Substitutions in an antibody Fv directed at ribosomal protein uL29

The target was uL29, a protein of the large ribosomal subunit, from Chloroflexota; the sequence used may represent one domain of it. The site was a helical surface on which exposed aromatic and small nonpolar residues lay among many charged ones. All structures and binding effects described here were computed, and none was measured.

Target sequence: MRAKEVREMSLEKAEETLEDAREAFFKLRFQFATGQLPDTSKLRTARREIARIATVVREMERAQEVSK

Starting Fv: VH: QVQLQESGAEVMKPGASVKISCKATGYDITDRLMEWMKQRPGGGLEYIGEINPSSGEAYYNEKFKGKATFTADTSSNTAYMQLSSLTSEDSAVYYCARIYFRSDYWGQGTTLTVSS VL: DIELTQSPATLSVTPGDSVSLSCRASQSVDAFLHWYQQKSHEPPRLLIKYADVLLSGIPSRFSGSGSGTDFTLSINSVETEDFGMYFCGQDSGLNFTFGGGTKLEIK

Numbering is sequential along each chain. Binder residues are marked VH or VL, and unmarked residues belong to the target. In the starting model, VH CDR-H2 lay over Phe26, CDR-H3 reached Glu15, Glu19 and Glu61, and the VL loops extended from Arg29 to Arg58. Each variant was built from and compared with the reference, the best design up to that point, initially the starting Fv.

(1) VH E50P + VL L94G + VL F96G. VH Glu50 had touched Phe26 and formed a salt bridge with Arg29. VL Leu94 had hydrogen-bonded to Arg29 through its backbone and contacted Arg29, Phe32 and Leu43, while VL Phe96 grazed Arg22 and Arg29. Computed binding went down sharply. The Fv bound in a different orientation, with the proline against Phe26 and Phe30 and the glycines contributing little. Removing both charge pairing and nonpolar cover around Arg29 probably loosened the interface.

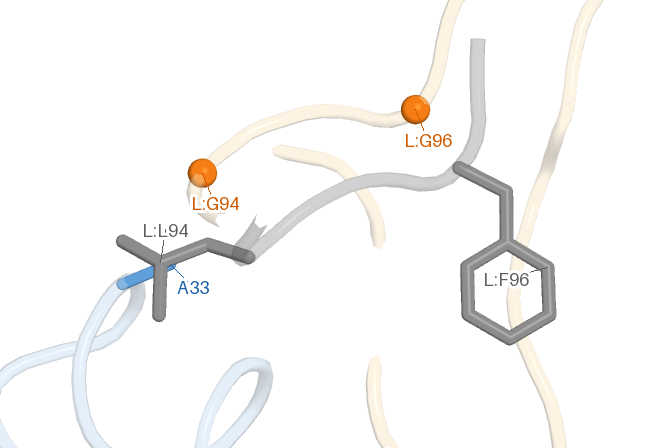
VL L94G + VL F96G near Ala33, with the old binder overlaid on the new pose; old side chains are gray, new ones orange and target residues blue. These views use one predicted model apiece and draw its polar contacts as dashes; the text goes by what most predictions agree on, which may be fewer bonds.

(2) VH L33Y + VH E57T + VL G93E. VH Leu33 had rested against Glu23 and Phe26, VH Glu57 had contacted Phe26 and Phe30 and paired with Lys27, and VL Gly93 had brushed Phe25 and Arg29. The combination was predicted to destabilize the complex greatly. The Fv shifted, bringing the tyrosine against Phe26 and Phe30 and the threonine against Phe30 and Thr34. Loss of the Lys27 salt bridge and of the hydrogen bond from VH Tyr47 to Arg29 may have contributed.

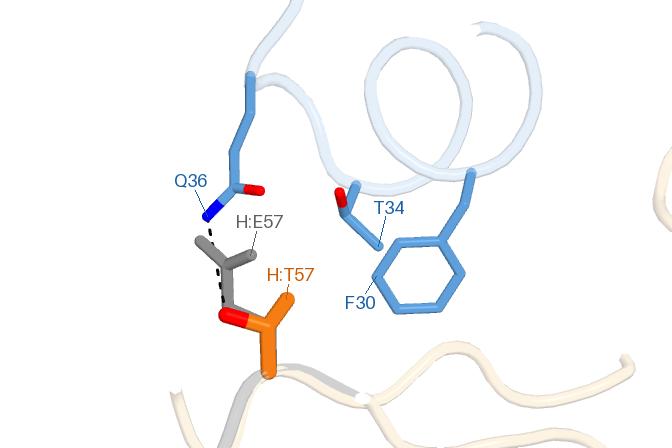
VH E57T with Phe30, Thr34 and Gln36, the old binder overlaid on the new pose.

(3) VH Y100M + VH R102N + VL S92V. VH Tyr100 had contacted Glu19, VH Arg102 had formed salt bridges with Glu15 and Glu61, and VL Ser92 had lightly touched Phe25 and Arg47. Computed binding went down. The methionine met Arg22, the asparagine only grazed Glu61, and VH Phe101 lost its backbone hydrogen bond to Glu19. A short, neutral amide probably could not replace arginine between the glutamates.

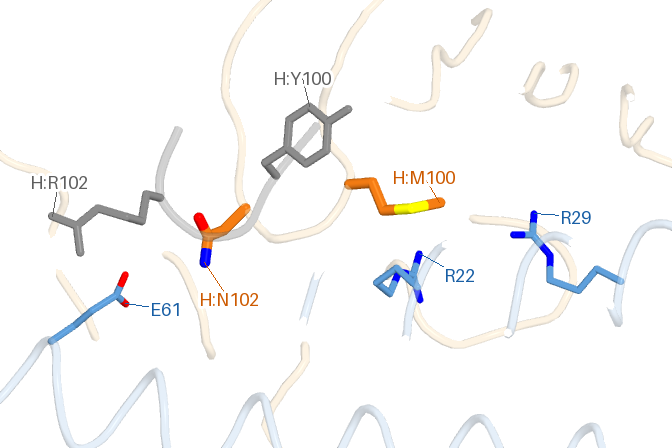
VH R102N + VH Y100M with Arg22, Arg29 and Glu61, the old binder overlaid on the new pose.

(4) VL D52Y + VL S92A. VL Asp52 had paired with Arg58, and VL Ser92 had been at the fringe of Phe25 and Arg47. This variant was predicted to destabilize the complex. The tyrosine lay along Arg58 and Arg62 without a salt bridge, and the alanine remained peripheral. A bulky ring may have suited this charged edge less well than a small polar group.

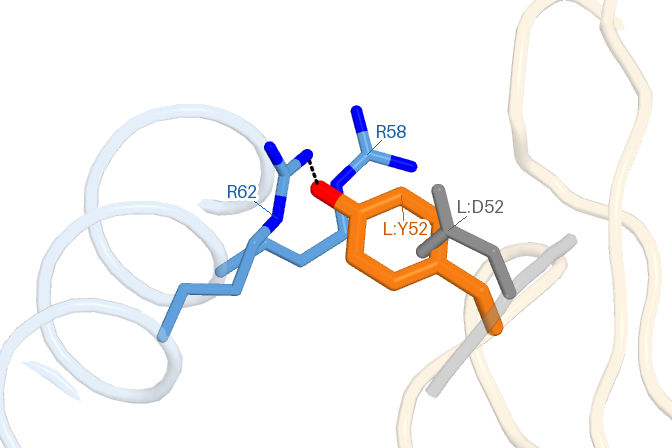
VL D52Y beside Arg58 and Arg62.

(5) VH R32N + VH I51M + VH R102F. VH Arg32 had grazed Glu19 and Glu23, VH Ile51 had grazed Phe26, and VH Arg102 had bridged Glu15 and Glu61. Computed binding went down steeply, and the Fv could not be placed reliably. Removing positive charges that faced an acidic surface was a plausible cause.

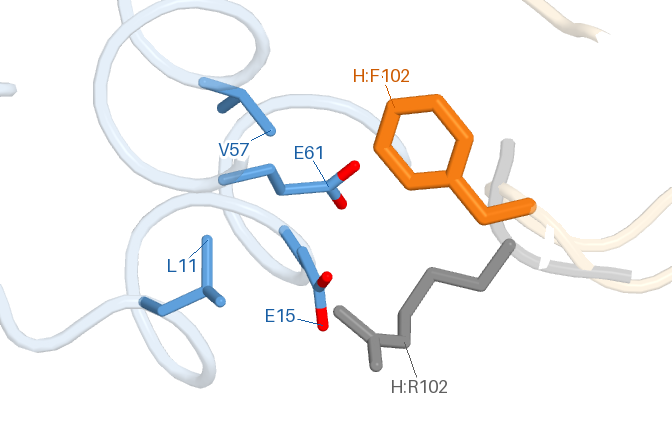
VH R102F with Leu11, Glu15, Val57 and Glu61.

(6) VH N52D + VH Y59M + VL A31G. VH Asn52 had touched Phe26, VH Tyr59 had covered Phe26, Arg29 and Ala33, and VL Ala31 had brushed Arg58. Together, the substitutions were predicted to destabilize the complex. The aspartate gained a salt bridge with Lys27, and the methionine added Phe30 to the tyrosine's contacts, although VH Glu57 fitted less closely against Lys27. The contacts did not readily explain the result.

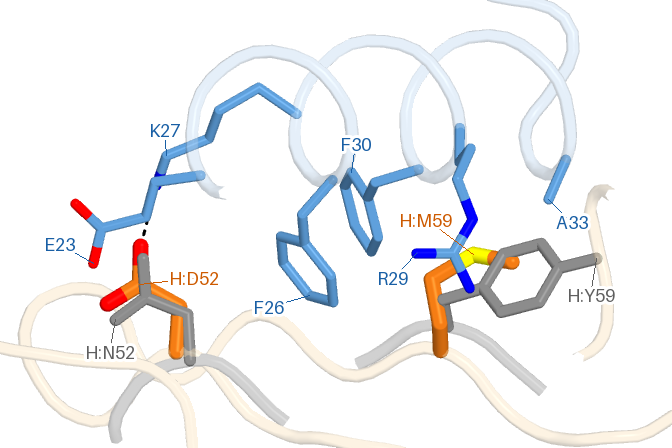
VH Y59M + VH N52D with Phe26, Lys27, Arg29, Phe30 and Ala33.

(7) VH R102I + VL F32Y + VL D91L. VH Arg102 had paired with Glu15 and Glu61, VL Phe32 had lain against Ile50 and Ala51, and VL Asp91 had paired with Arg22. A large destabilization was predicted. The Fv shifted, the tyrosine kept only Ile50, and neither new aliphatic side chain made firm contact. Losing charge pairs on both chains probably accounted for much of the effect.

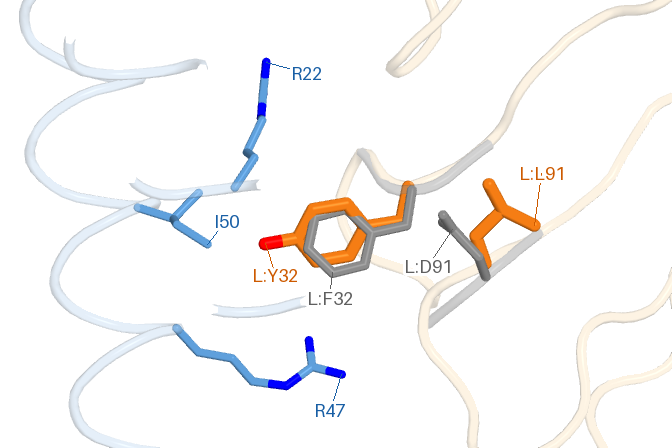
VL F32Y + VL D91L with Arg22, Arg47 and Ile50, the old binder overlaid on the new pose.

(8) VH L33V + VH Y100E. VH Leu33 had contacted Glu23 and Phe26, and VH Tyr100 had rested on Glu19. Computed binding went down markedly, leaving no dependable model of the complex. The new glutamate may have been repelled by Glu19, and the shorter valine may have covered Phe26 less well.

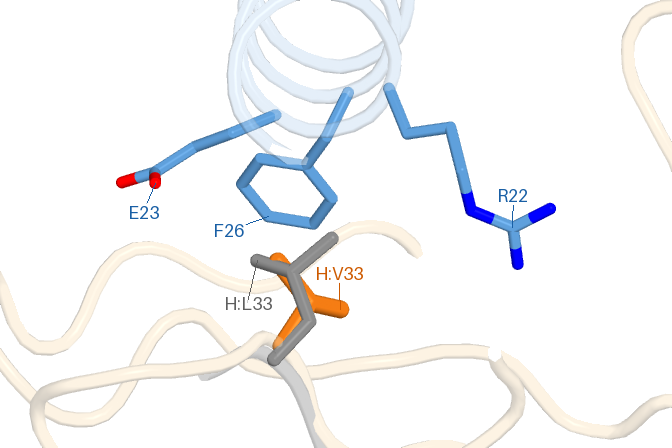
VH L33V near Arg22, Glu23 and Phe26.

(9) VH R32S + VL Y50S + VL G93D. VL Tyr50 had lain against Ala54 and Arg58. VH Arg32 had only brushed Glu19 and Glu23, as VL Gly93 had Phe25 and Arg29. The set was predicted to destabilize the complex strongly, and the binding geometry became uncertain. Serine could plausibly replace neither the ring's surface nor the arginine's charge.

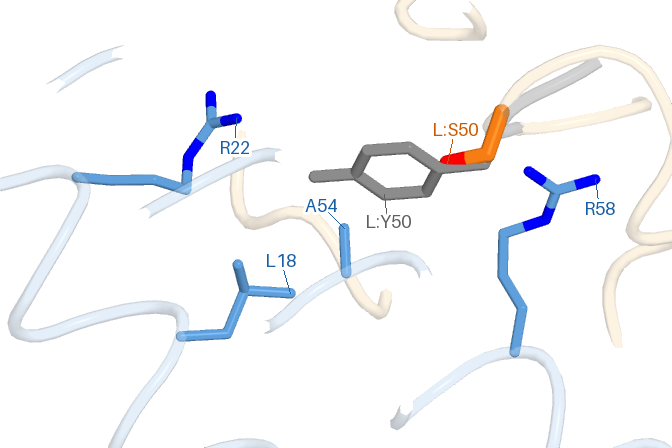
VL Y50S with Leu18, Arg22, Ala54 and Arg58, the variant overlaid on the earlier design's pose.

(10) VH E50K + VL Y50L + VL D91Q. VH Glu50 and VL Asp91 had formed salt bridges with Arg29 and Arg22, respectively, and VL Tyr50 had contacted Ala54 and Arg58. Computed binding again went far down, with no well-defined orientation. Reversing one negative charge and neutralizing another probably left the target arginines poorly matched.

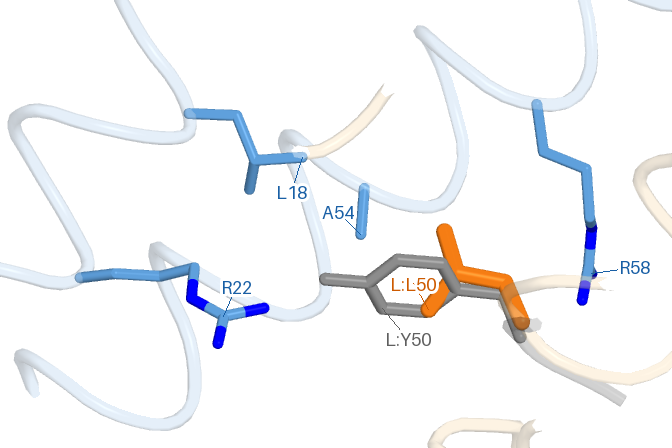
VL Y50L with Leu18, Arg22, Ala54 and Arg58.

(11) VH E50D + VH Y59S + VL G93S. VH Glu50 and VH Tyr59 had both engaged Phe26 and Arg29, with the tyrosine also reaching Ala33. VL Gly93 had skimmed Phe25 and Arg29. The substitutions were predicted to destabilize the complex severely, and no reliable arrangement emerged. Aspartate preserved the charge, so reduced reach, loss of the ring or loss of glycine's flexibility may have mattered.

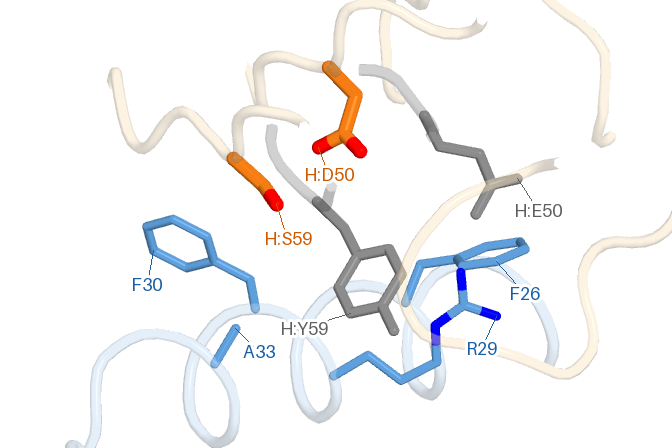
VH Y59S + VH E50D with Phe26, Arg29, Phe30 and Ala33.

(12) VH Y59T + VH R102P. VH Tyr59 had spanned Phe26, Arg29 and Ala33, and VH Arg102 had linked Glu15 and Glu61. There was a large drop in computed binding, and the placement of the Fv was unresolved. Threonine probably covered too little surface, while proline removed the charge and may have distorted CDR-H3.

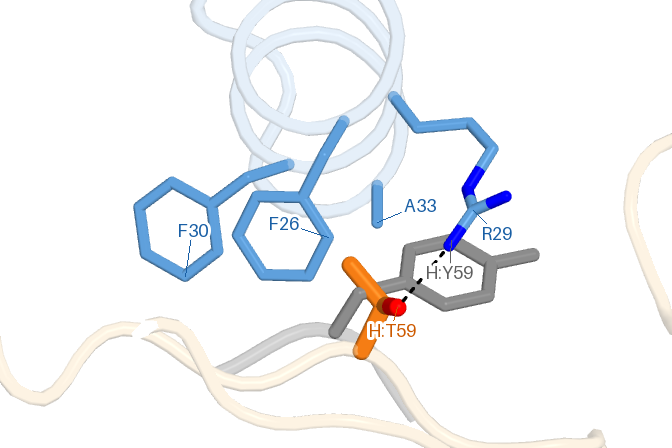
VH Y59T with Phe26, Arg29, Phe30 and Ala33.

(13) VH A58L + VL L94E + VL F96Q. VL Leu94 had nestled against Arg29, Phe32 and Leu43. VH Ala58 had grazed Phe26 and Phe30, and VL Phe96 had grazed Arg22 and Arg29. Computed binding went down heavily, and the model gave no trustworthy interface. Despite the nearby arginine, glutamate was probably a poor partner for Phe32 and Leu43.

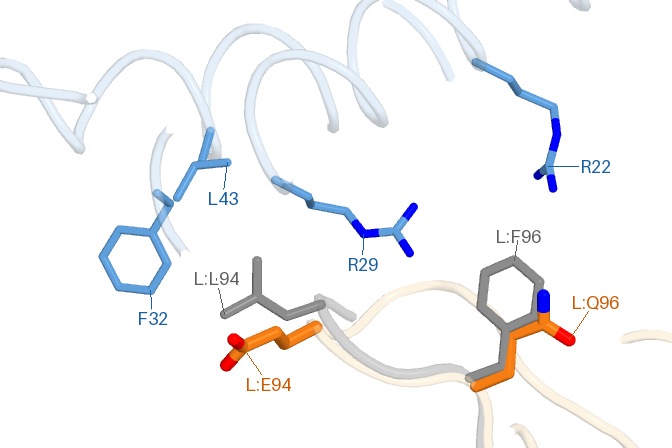
VL L94E + VL F96Q with Arg22, Arg29, Phe32 and Leu43.

(14) VH N52S + VL F32L. VH Asn52 had touched Phe26, and VL Phe32 had touched Ile50 and Ala51. The pair was predicted to stabilize the complex, and this variant became the reference. Both new residues kept those contacts, and VL Asp52 settled against Arg58. Smaller side chains may have allowed a closer fit, although their separate effects were unknown.

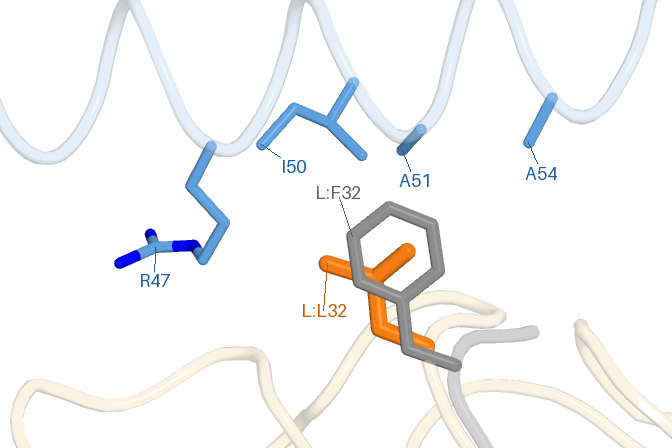
VL F32L with Arg47, Ile50, Ala51 and Ala54.

(15) VH L33A + VL S92Y. VH Leu33 had contacted Glu23 and Phe26, and in the new reference VL Ser92 had hydrogen-bonded to Arg47. Computed binding went down, so neither substitution was kept. The alanine still touched Phe26, and the new residues made backbone hydrogen bonds to Glu23 and Arg47, respectively. These apparently did not offset looser contact of VH Glu57 with Phe26 and Lys27, and of VH Phe101 with Glu15.

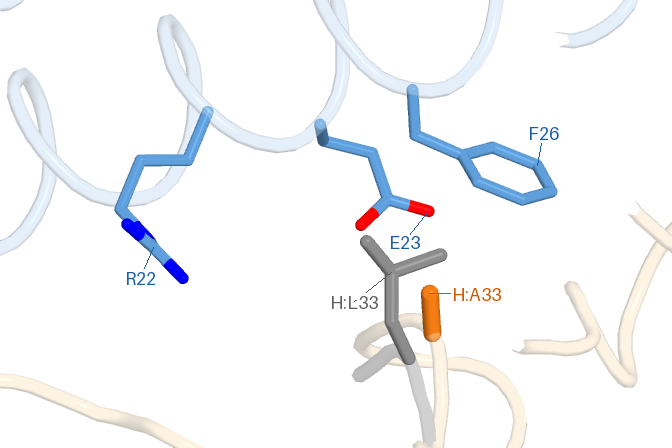
VH L33A near Arg22, Glu23 and Phe26.

(16) VL D30L + VL V53I + VL D91E. VL Asp30 had paired with Arg47 and touched Ala51, VL Val53 had contacted Arg58, and VL Asp91 now only grazed Arg22 and Phe25. Computed binding went up, and all three substitutions were carried forward. The leucine lay against Arg47, Arg48 and Ala51, the isoleucine added Ala54 and Val57, and the longer glutamate formed a salt bridge with Arg22. VH Glu50 also paired with Arg22, and VL Lys49 with Glu19. These gains probably outweighed the lost Arg47 salt bridge and lost hydrogen bonds to Arg29 and Glu19.

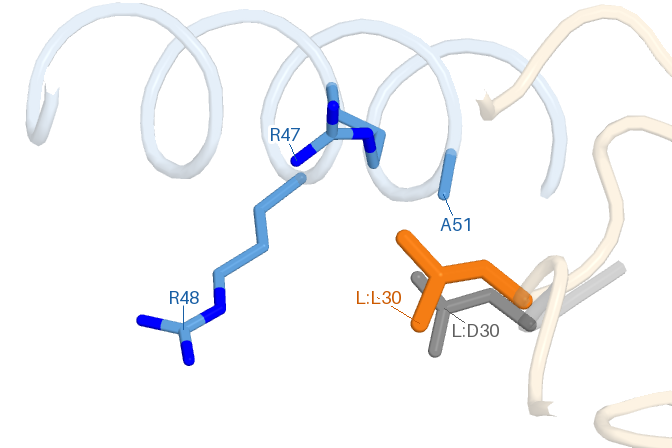
VL D30L with Arg47, Arg48 and Ala51.

(17) VH F101H + VL A31N + VL L33V. VH Phe101 had rested against Glu15 and Glu16, while VL Ala31 and VL Leu33 had made no persistent target contact. The variant was predicted to stabilize the complex and replaced the reference. The histidine kept its predecessor's contacts and hydrogen-bonded to Glu16 and, through its backbone, to Glu19. The asparagine hydrogen-bonded to Thr55 and the Ala51 backbone, the valine stayed out of contact, and VH Arg32 paired with Glu16. A polar ring plausibly suited the acidic patch better than phenylalanine, though the substitutions were not separated.

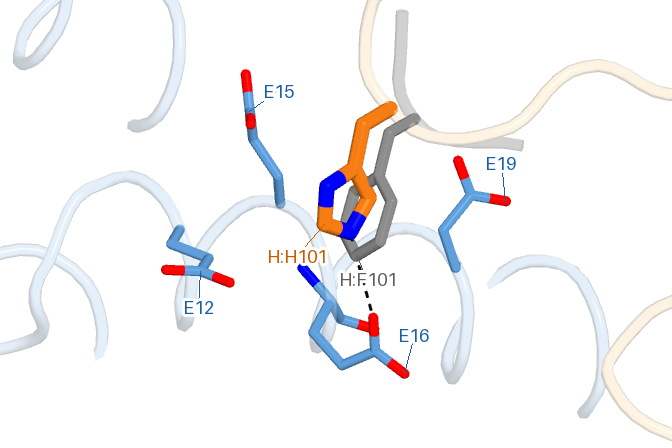
VH F101H with Glu12, Glu15, Glu16 and Glu19.

(18) VL L30F + VL D52N. VL Leu30 had contacted Arg47, Arg48 and Ala51, and VL Asp52 had lain against Arg58 with a backbone hydrogen bond to it. Computed binding was essentially unchanged, and the reference was retained. Both replacements reproduced these contacts, suggesting that neither the exact nonpolar shape at VL 30 nor the charge at VL 52 was critical here.

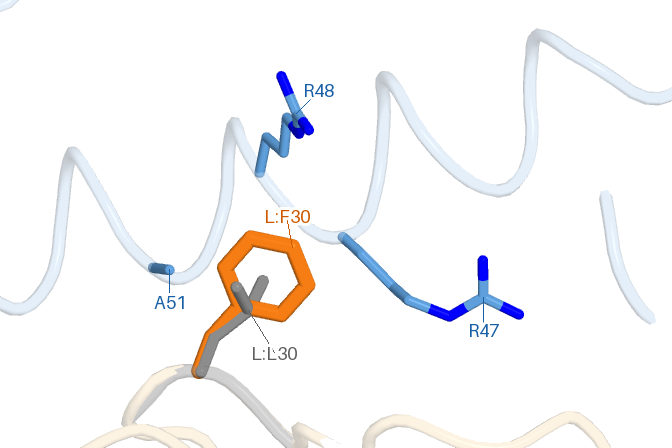
VL L30F with Arg47, Arg48 and Ala51.

The best design was variant 17, carrying VH N52S + F101H and VL D30L + A31N + F32L + L33V + V53I + D91E. Its computed binding was far above that of the starting Fv, and its interface was modelled with confidence.

Final Fv: VH: QVQLQESGAEVMKPGASVKISCKATGYDITDRLMEWMKQRPGGGLEYIGEISPSSGEAYYNEKFKGKATFTADTSSNTAYMQLSSLTSEDSAVYYCARIYHRSDYWGQGTTLTVSS VL: DIELTQSPATLSVTPGDSVSLSCRASQSVLNLVHWYQQKSHEPPRLLIKYADILLSGIPSRFSGSGSGTDFTLSINSVETEDFGMYFCGQESGLNFTFGGGTKLEIK

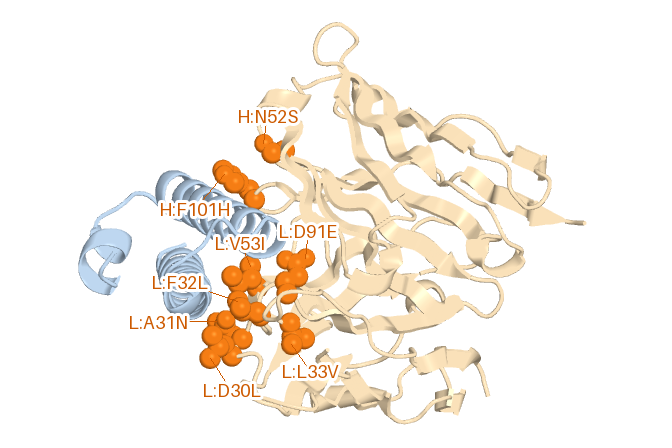
The final complex, with the target pale blue, the binder pale orange and side chains that differ from the start shown as orange spheres.

Because substitutions were always combined, preferences at individual positions remained inferences. The predictions favored positive and hydrogen-bonding groups facing the target's acidic patch: VH Arg32 at Glu16, Asp20 and Glu23, VH Arg102 at Glu15 and Glu61, VH Tyr100 and VH His101 at Glu16 and Glu19, and VL Lys49 at Glu19. They favored glutamates facing its basic residues, with VH Glu35, VH Glu50 and VL Glu91 at Arg22, VH Glu50 also at Arg29, and VH Glu57 at Lys27.

Elsewhere, the predictions favored well-fitted nonpolar surface: VH Leu33 and VH Tyr59 over Phe26, VL Leu94 against Phe32 and Leu43, VL Phe96 by Phe25, and VL Leu30, VL Leu32, VL Tyr50 and VL Ile53 along the helix from Arg47 to Arg58. Small polar residues suited VH 52 and VL 31, 52 and 92. The predictions argued against removing the VH arginines, shortening or reversing VH Glu50, removing the acid at VL 91, and replacing VH Leu33, VL Gly93, VL Leu94, VL Phe96 or the interface tyrosines.